Designing a minibinder against a Desulfuromonadales response regulator domain

The target is a response regulatory domain-containing protein from Desulfuromonadales: MLVTYKSLSSVLGIDFFYFRYRYILFMNLRIFVVDDEECIRDTFKWHLESFGHEVLTAPEPLLCSVYQGHQCDHDDACGDVLLVDYNMPRMNGIEFIDQMAQRGCKGATENKFIMSGNTSDIDMAKARKLGCSVLDKPISLTQLELIIEEAKKRIDPARKLTELSVTT

The starting binder is: DDAIDALFDAVERALEIIAESDEDEDPPGFNVRNLLRIVRRLRRYMRRPGSNDRQSILLFRELIEILVRRRPDEVARAIERLAQ

Computed backbone of the complex, before any changes:
């Protein structure tokens, strides 16, 4: 079996490489956009959905247990990418990502992005230490596309995500 | 402000014309009817006090660029129809 499989893999090396490359190109992500600016939520959702992604928006991450001051109780990540506003009422975006890392969030910090209109007020050294990135508003749709395509390279296509219940 | 409003009027009218064709939506997610809805919501947001105008103008410009790139012939025909 292993010898036969390895022989087929060698003969089909180009096909295997092409299949993996194509799978990454068409991988659909679950993306959270958390920002109180309606123009960002609406336009980012529309644009990213046109690429086949699952996009969830909110003005504040109130449904996240970590944002509520608790431990994360999920076994899998809630999403693949988080775009979160720096200015939020309970804690800022850096504090939120820091708390997520400390309290058992399964989402990769390198796929979490802080959006800010005033990056001079942001502790960039802390963001770098946590492994998250800071985006300077205004954020273009072209920049957004590049961010998502880069994130795909870091995400296992076979990953499991938390099942989301339909709630209103 | 009058120039931006006129541009929104023109873009919304062109999108209405394109949407009237009853053609199927682009399955990869480009949806002219959805785009028209997003443009209308963006215009409404920009009228609010304290709106982020720089972000909104950037997004509006990019939506126009996407429309022209994805539907150049339909945009041209819509413009000619509006000039009548």
């Amino acid at each position: 079996m292993l010898v036969t499989y390895k022989s087929l893999s060698s003969v089909l090396g180009i096909d295997f490489f092409y299949f993996r490359y194509r799978y990454i190109l068409f991988m659909n992500l679950r993306i959270f956009v958390v920002d109180d600016e309606e123009c960002i939520r609406d336009t980012f959702k529309w644009h990213l959905e046109s690429f086949g992604h699952e996009v969830l928006t909110a003005p504040e991450p109130l449904l996240c247990s970590v944002y509520q001051g608790h431990q994360c109780d999920h076994d899998d990540a809630c999403g693949d990418v988080l775009l979160v506003d720096y200015n939020m009422p309970r804690m800022n975006g850096i504090e939120f990502i820091d708390q997520m890392a400390q309290r058992g969030c399964k989402g990769a910090t390198e796929n979490k992005f802080i959006m800010s209109g005033n990056t001079s007020d942001i502790d960039m050294a802390k963001a770098r230490k946590l492994g998250c990135s800071v985006l300077d508003k205004p954020i273009s749709l072209t920049q957004l596309e590049l961010i998502i395509e880069e994130a795909k390279k870091r995400i296992d296509p076979a990953r499991k995500l938390t099942e989301l219940s339909v709630t209103t | 402000d009058d120039a931006i409003d006129a541009l929104f009027d023109a873009v919304e009218r062109a999108l209405e014309i394109i949407a009237e064709s009853d053609e199927d939506e682009d399955p990869p997610g480009f949806n002219v009817r959805n785009l028209l809805r997003i443009v209308r919501r963006l215009r409404r947001y920009m009228r609010r006090p304290g709106s982020n105008d720089r972000q909104s103008i950037l997004l509006f410009r990019e939506l126009i660029e996407i429309l022209v790139r994805r539907r150049p012939d339909e945009v041209a025909r819509a413009i000619e129809r509006l000039a009548q």

All structures and changes in binding here are computed, not measured.

1. Is S21E+M46V+L58I enhancing, neutral or detrimental for affinity? Predicted detrimental, so the starting binder remains the parent sequence. Binder positions 21 and 46 make no lasting target contact, and I58, in helix 3, rests on target P138 and S140 as leucine did. Binder R48 loses its salt bridge to target E38, but no single mutation can be blamed.

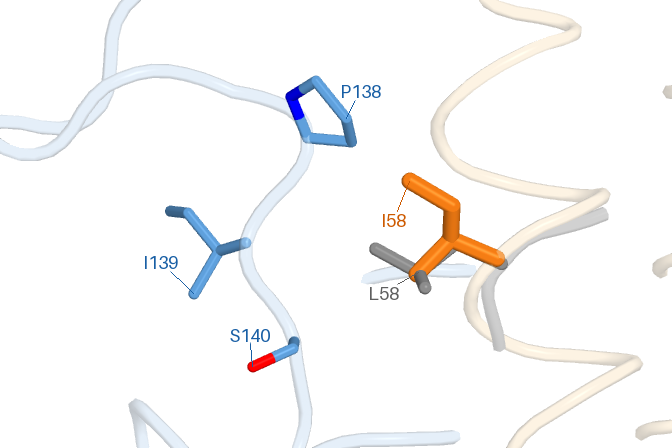
L58I near target P138 and S140, with the old side chain gray, the new one orange and target residues blue. Here and below, any dashes link polar atoms that lie close in one sampled model; a bond that most other predictions lack is treated as absent in the text.

2. How does A3E+I38V+R41L stack up against the parent sequence? Ahead in predicted binding, and all three mutations carry forward. In helix 2, L41 trades arginine's salt bridges to target E38 and D42 for packing against both and C39, while binder R37 now pairs with D42. V38 keeps target D42 but exchanges W46 for T43, and binder E3 makes no steady contact. Closer nonpolar packing may help, though the credit cannot be divided.

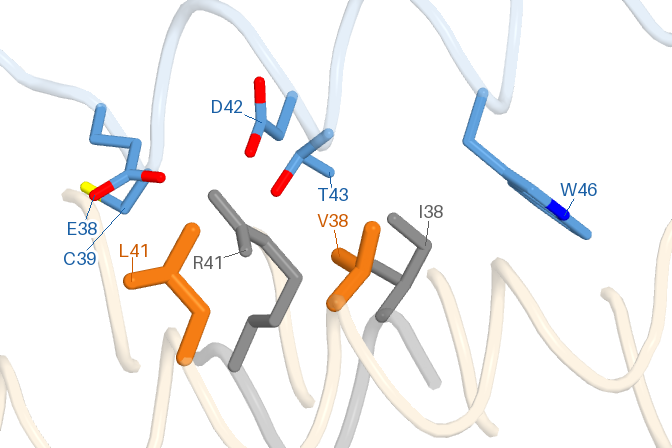
R41L and I38V with target E38, C39, D42, T43 and W46.

3. Is E62Y predicted to gain or lose affinity? Likely to lose a great deal. In the parent sequence, helix 3's E62 hydrogen-bonds to the backbone of target L141 and T142 and to the T142 side chain. With tyrosine, no reliable bound structure emerges. A bulky ring probably cannot replace a carboxylate that accepts several hydrogen bonds at once.

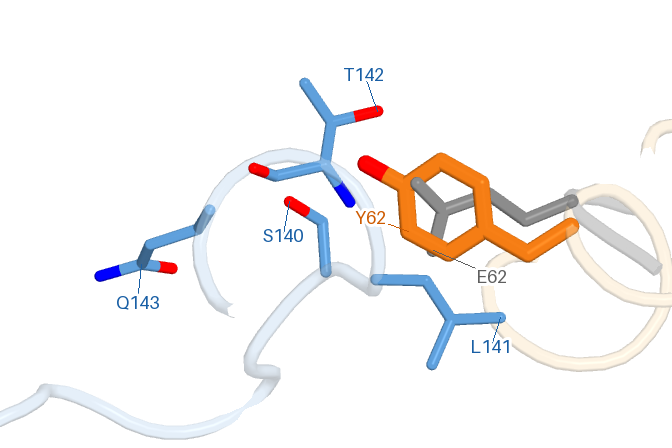
E62Y laid onto the earlier pose, by target S140, L141 and T142.

4. Is E62M an upgrade? No, a large predicted downgrade. Methionine lies against target S140, L141 and T142 but makes none of glutamate's hydrogen bonds. Filling the space is apparently not enough.

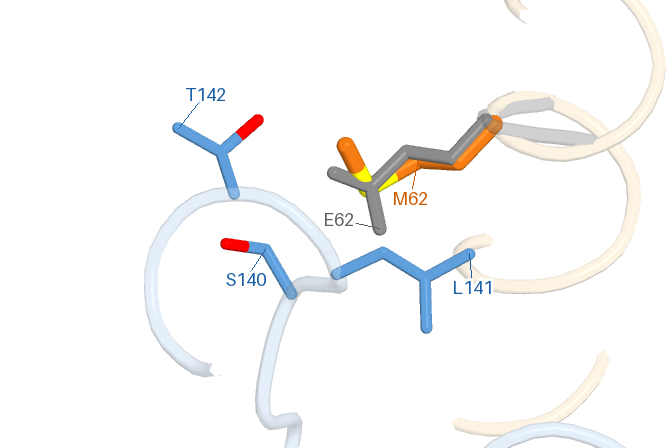
E62M beside target S140, L141 and T142.

5. What would you expect L63E to do to binding? Probably weaken it severely. Binder L63, in helix 3, nestles against target T43, W46 and L141, whereas the variant has no dependable placement. Burying a charge on this largely nonpolar patch is likely costly.

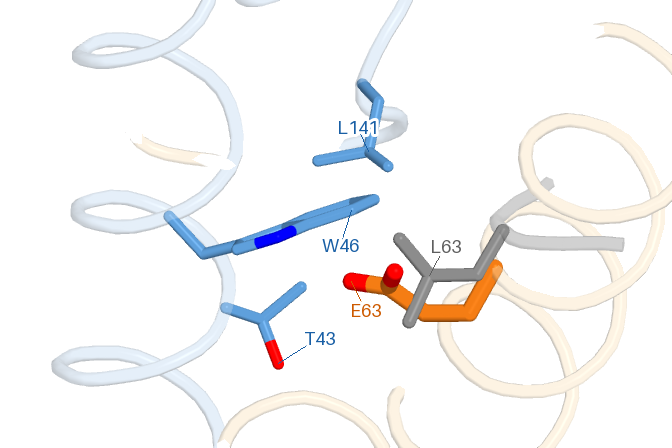
L63E with target T43, W46 and L141.

6. Does Y45K+L58N+L63F favour or disfavour binding? It is predicted to disfavour it strongly. The mutations alter three binder contacts: Y45 with target E37 through C39, L58 with P138 and S140, and L63 with the W46 patch. No trustworthy complex results, so the cause is unresolved.

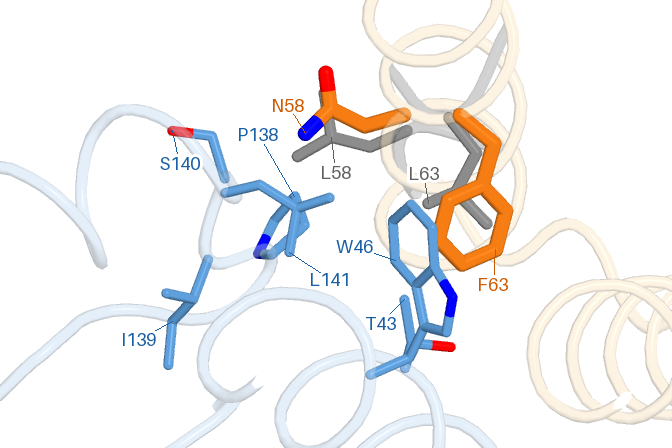
L63F and L58N laid onto the earlier pose, near target T43, W46, P138, S140 and L141.

7. How would you classify the effect of I4L+L35A+R54K on affinity? Detrimental, by prediction. Binder position 4 makes no steady contact. A35, in helix 2, still meets target W46 with a smaller side chain, and K54, in helix 3, only grazes target P138, where arginine packed. Binder N34 and L63 also lose contacts, so thinner packing is a plausible cause.

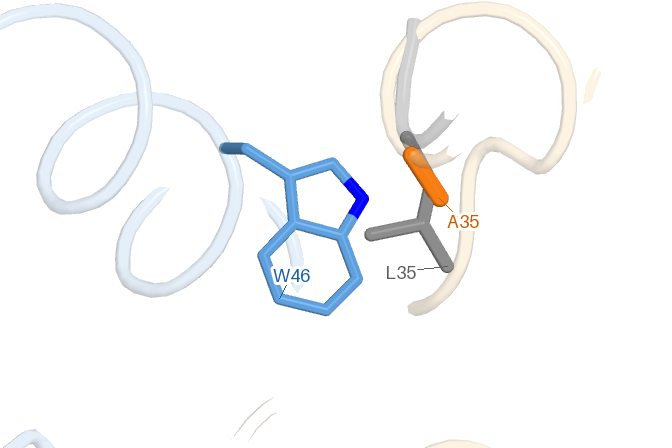
L35A beside target W46.

8. Where does Y45R+L58I+L63A stand against the parent sequence? Roughly level in predicted binding, and it is not kept. In helix 2, R45 gives up tyrosine's hydrogen bond to the target E38 backbone but forms a salt bridge with E37. Binder I58 preserves leucine's contacts, while A63 retains only target W46. A gain at 45 could be masking a loss at 63.

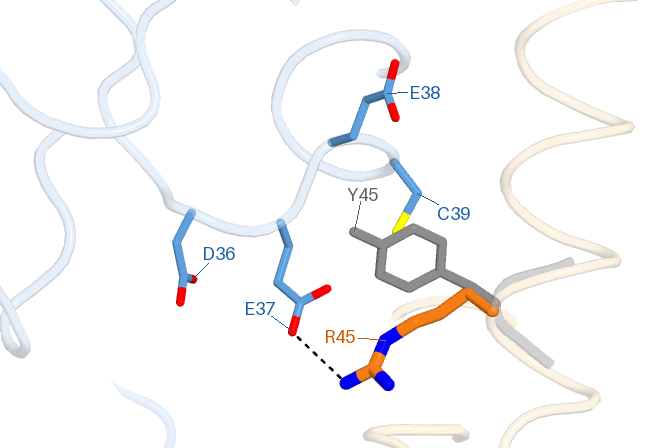
Y45R with target E37, E38 and C39.

9. Is Y45K alone expected to gain or lose affinity? It is likely to gain, and it joins the parent sequence. Lysine gives up tyrosine's contacts with target E38, stays against C39 and forms a salt bridge with E37. A positive charge seems to suit this acidic stretch, suggesting that round 6's loss involved L58N, L63F or the combination.

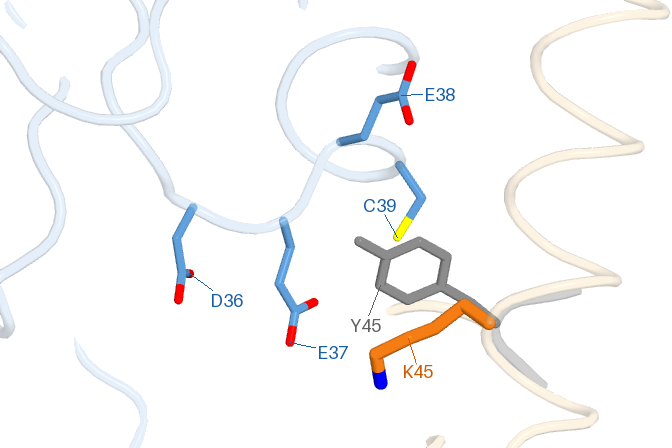
Y45K with target E37, E38 and C39.

10. Would R54K+L58Q+L63A be an upgrade? No, a predicted downgrade. Binder K54 and Q58 keep their predecessors' contacts around target P138, but A63 no longer reaches target T43 or L141. That gap may matter, although round 8 tolerated it. R54K, shared with round 7, is also a suspect.

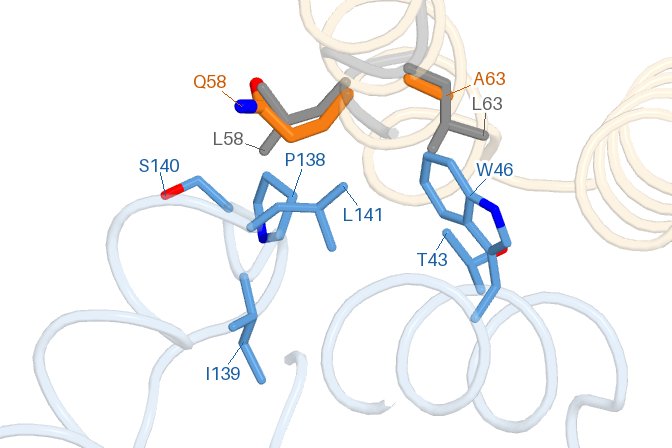
L58Q and L63A with target T43, W46, P138, S140 and L141.

11. What, if anything, is A14I+P28D+L58Q expected to do to binding strength? Probably nothing, and the parent sequence stays. Binder I14 has no steady target contact, and D28, in a loop, just brushes target S50. Q58 covers target P138 and S140 as leucine did, so L58Q seems an unlikely sole cause of the previous loss.

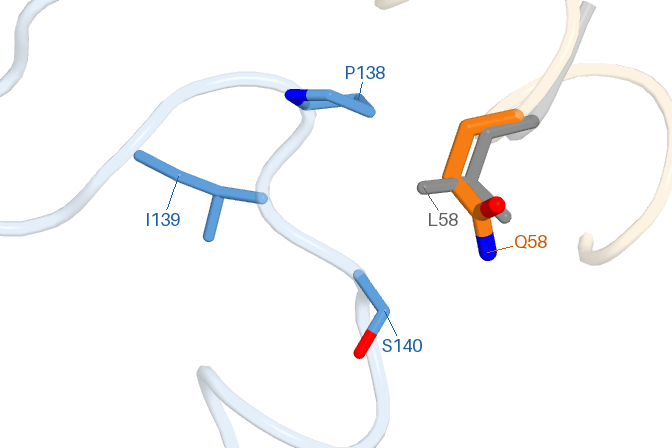
L58Q beside target P138 and S140.

12. Is binding favoured or disfavoured by L42Q? Heavily disfavoured, in the prediction. Helix 2's L42 sits against target C39. Glutamine swaps that contact for a hydrogen bond to target T43, and binder L41 also leaves C39. The new bond apparently cannot repay the lost nonpolar packing.

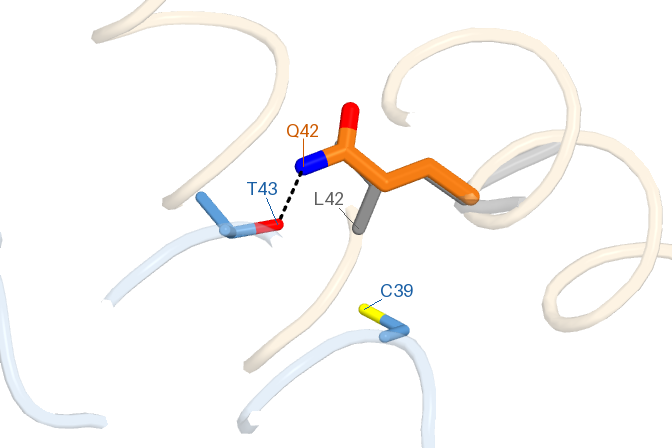
L42Q with target C39 and T43.

13. Is L42Y+I66M+R70I enhancing, neutral or detrimental? Predicted neutral, and it is not adopted. Binder Y42 hydrogen-bonds to target T43 while still touching C39, which may be why it is tolerated. In helix 3, M66 meets target W46 as isoleucine did, and position 70 has no lasting contact before or after.

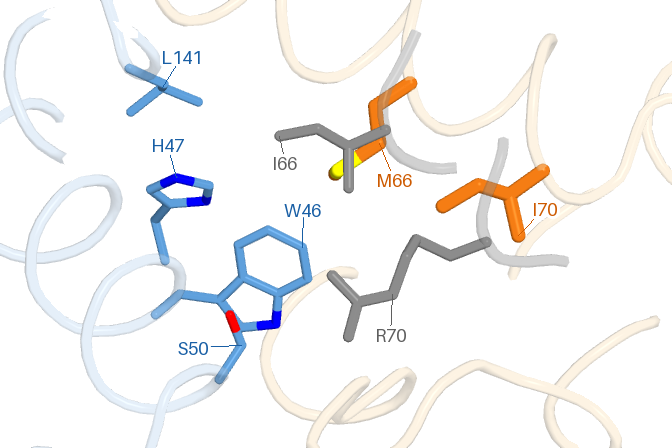
I66M and R70I with target W46, H47, S50 and L141.

14. How does E62V compare with the parent sequence? Far behind in predicted binding. Valine cannot supply glutamate's hydrogen bonds to target L141 and T142, and no convincing binding mode is found. Aromatic, flexible and small replacements all fare badly, pointing to the carboxylate as the key.

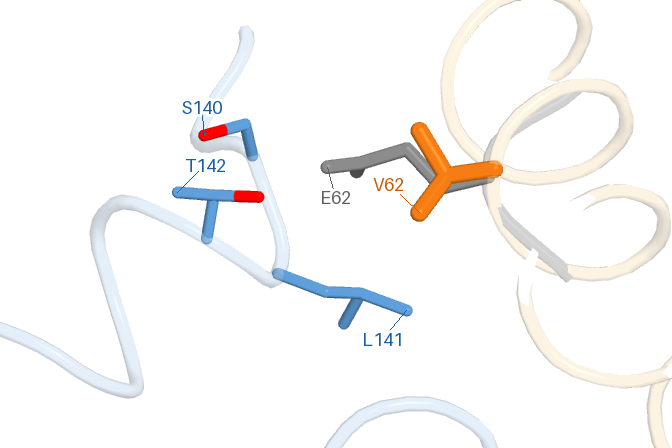
E62V laid onto the earlier pose, by target S140, L141 and T142.

15. Is V38I+L42V+I66P predicted to gain or lose affinity? It is expected to lose it sharply. The original binder residues touch target D42 and T43, C39, and W46, respectively, but the variant cannot be placed with confidence. Proline may disrupt helix 3 and valine may fall short of C39, though neither is tested alone.

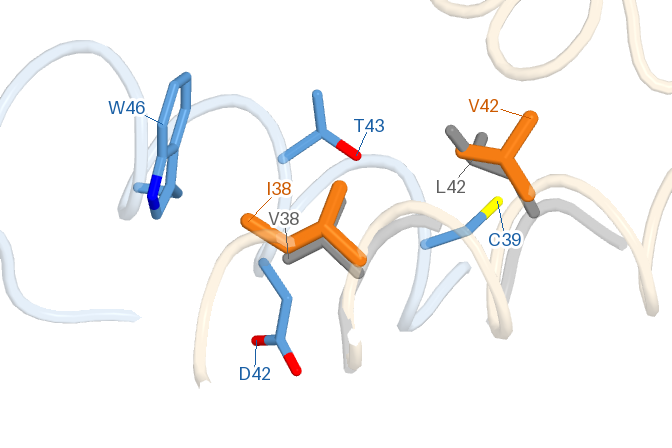
V38I and L42V laid onto the earlier pose, near target C39, D42, T43 and W46.

16. Does L42N count as an upgrade? No, a predicted downgrade, though milder than L42Q. Asparagine hydrogen-bonds to target T43 and keeps the C39 contact, which may soften the loss. Its small polar amide probably makes a poorer cover for cysteine than leucine does.

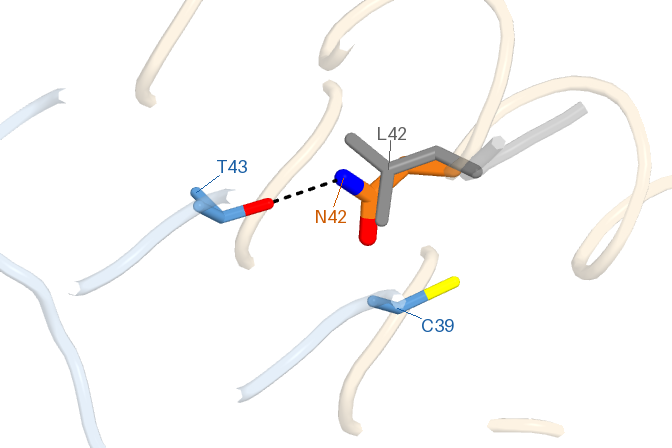
L42N with target C39 and T43.

The best design overall carries A3E+I38V+R41L+Y45K, is predicted to bind better than the start, and has a confidently modelled interface: DDEIDALFDAVERALEIIAESDEDEDPPGFNVRNLLRVVRLLRRKMRRPGSNDRQSILLFRELIEILVRRRPDEVARAIERLAQ

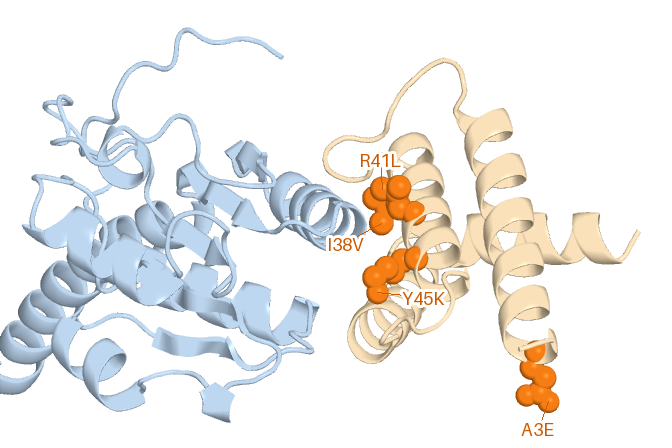
The final complex, with the target pale blue, the binder pale orange and side chains that differ from the start as orange spheres.

What does this target want from a binder? The predictions favour glutamate at binder position 62, hydrogen-bonded to target L141 and T142, and lysine at 45, paired with target E37. They favour leucine at 42 against target C39, with tyrosine tolerated in one combination. L41 and V38, which arrived together, pack along the same target helix, while binder R37 pairs with target D42.

Target W46 is best covered by largely nonpolar side chains, here binder F30, L35, L63 and I66. Binder Q55 hydrogen-bonds to the target I139 backbone and L59 lies on target T43, F44 and L141, though neither was varied. Binder position 58 appears more forgiving, accepting isoleucine or glutamine in some combinations.

The predictions argue against losing the carboxylate at binder position 62, putting a negative charge at 63 or placing an amide at 42. Less certainly, they discourage proline in helix 3 and lysine in place of binder R54.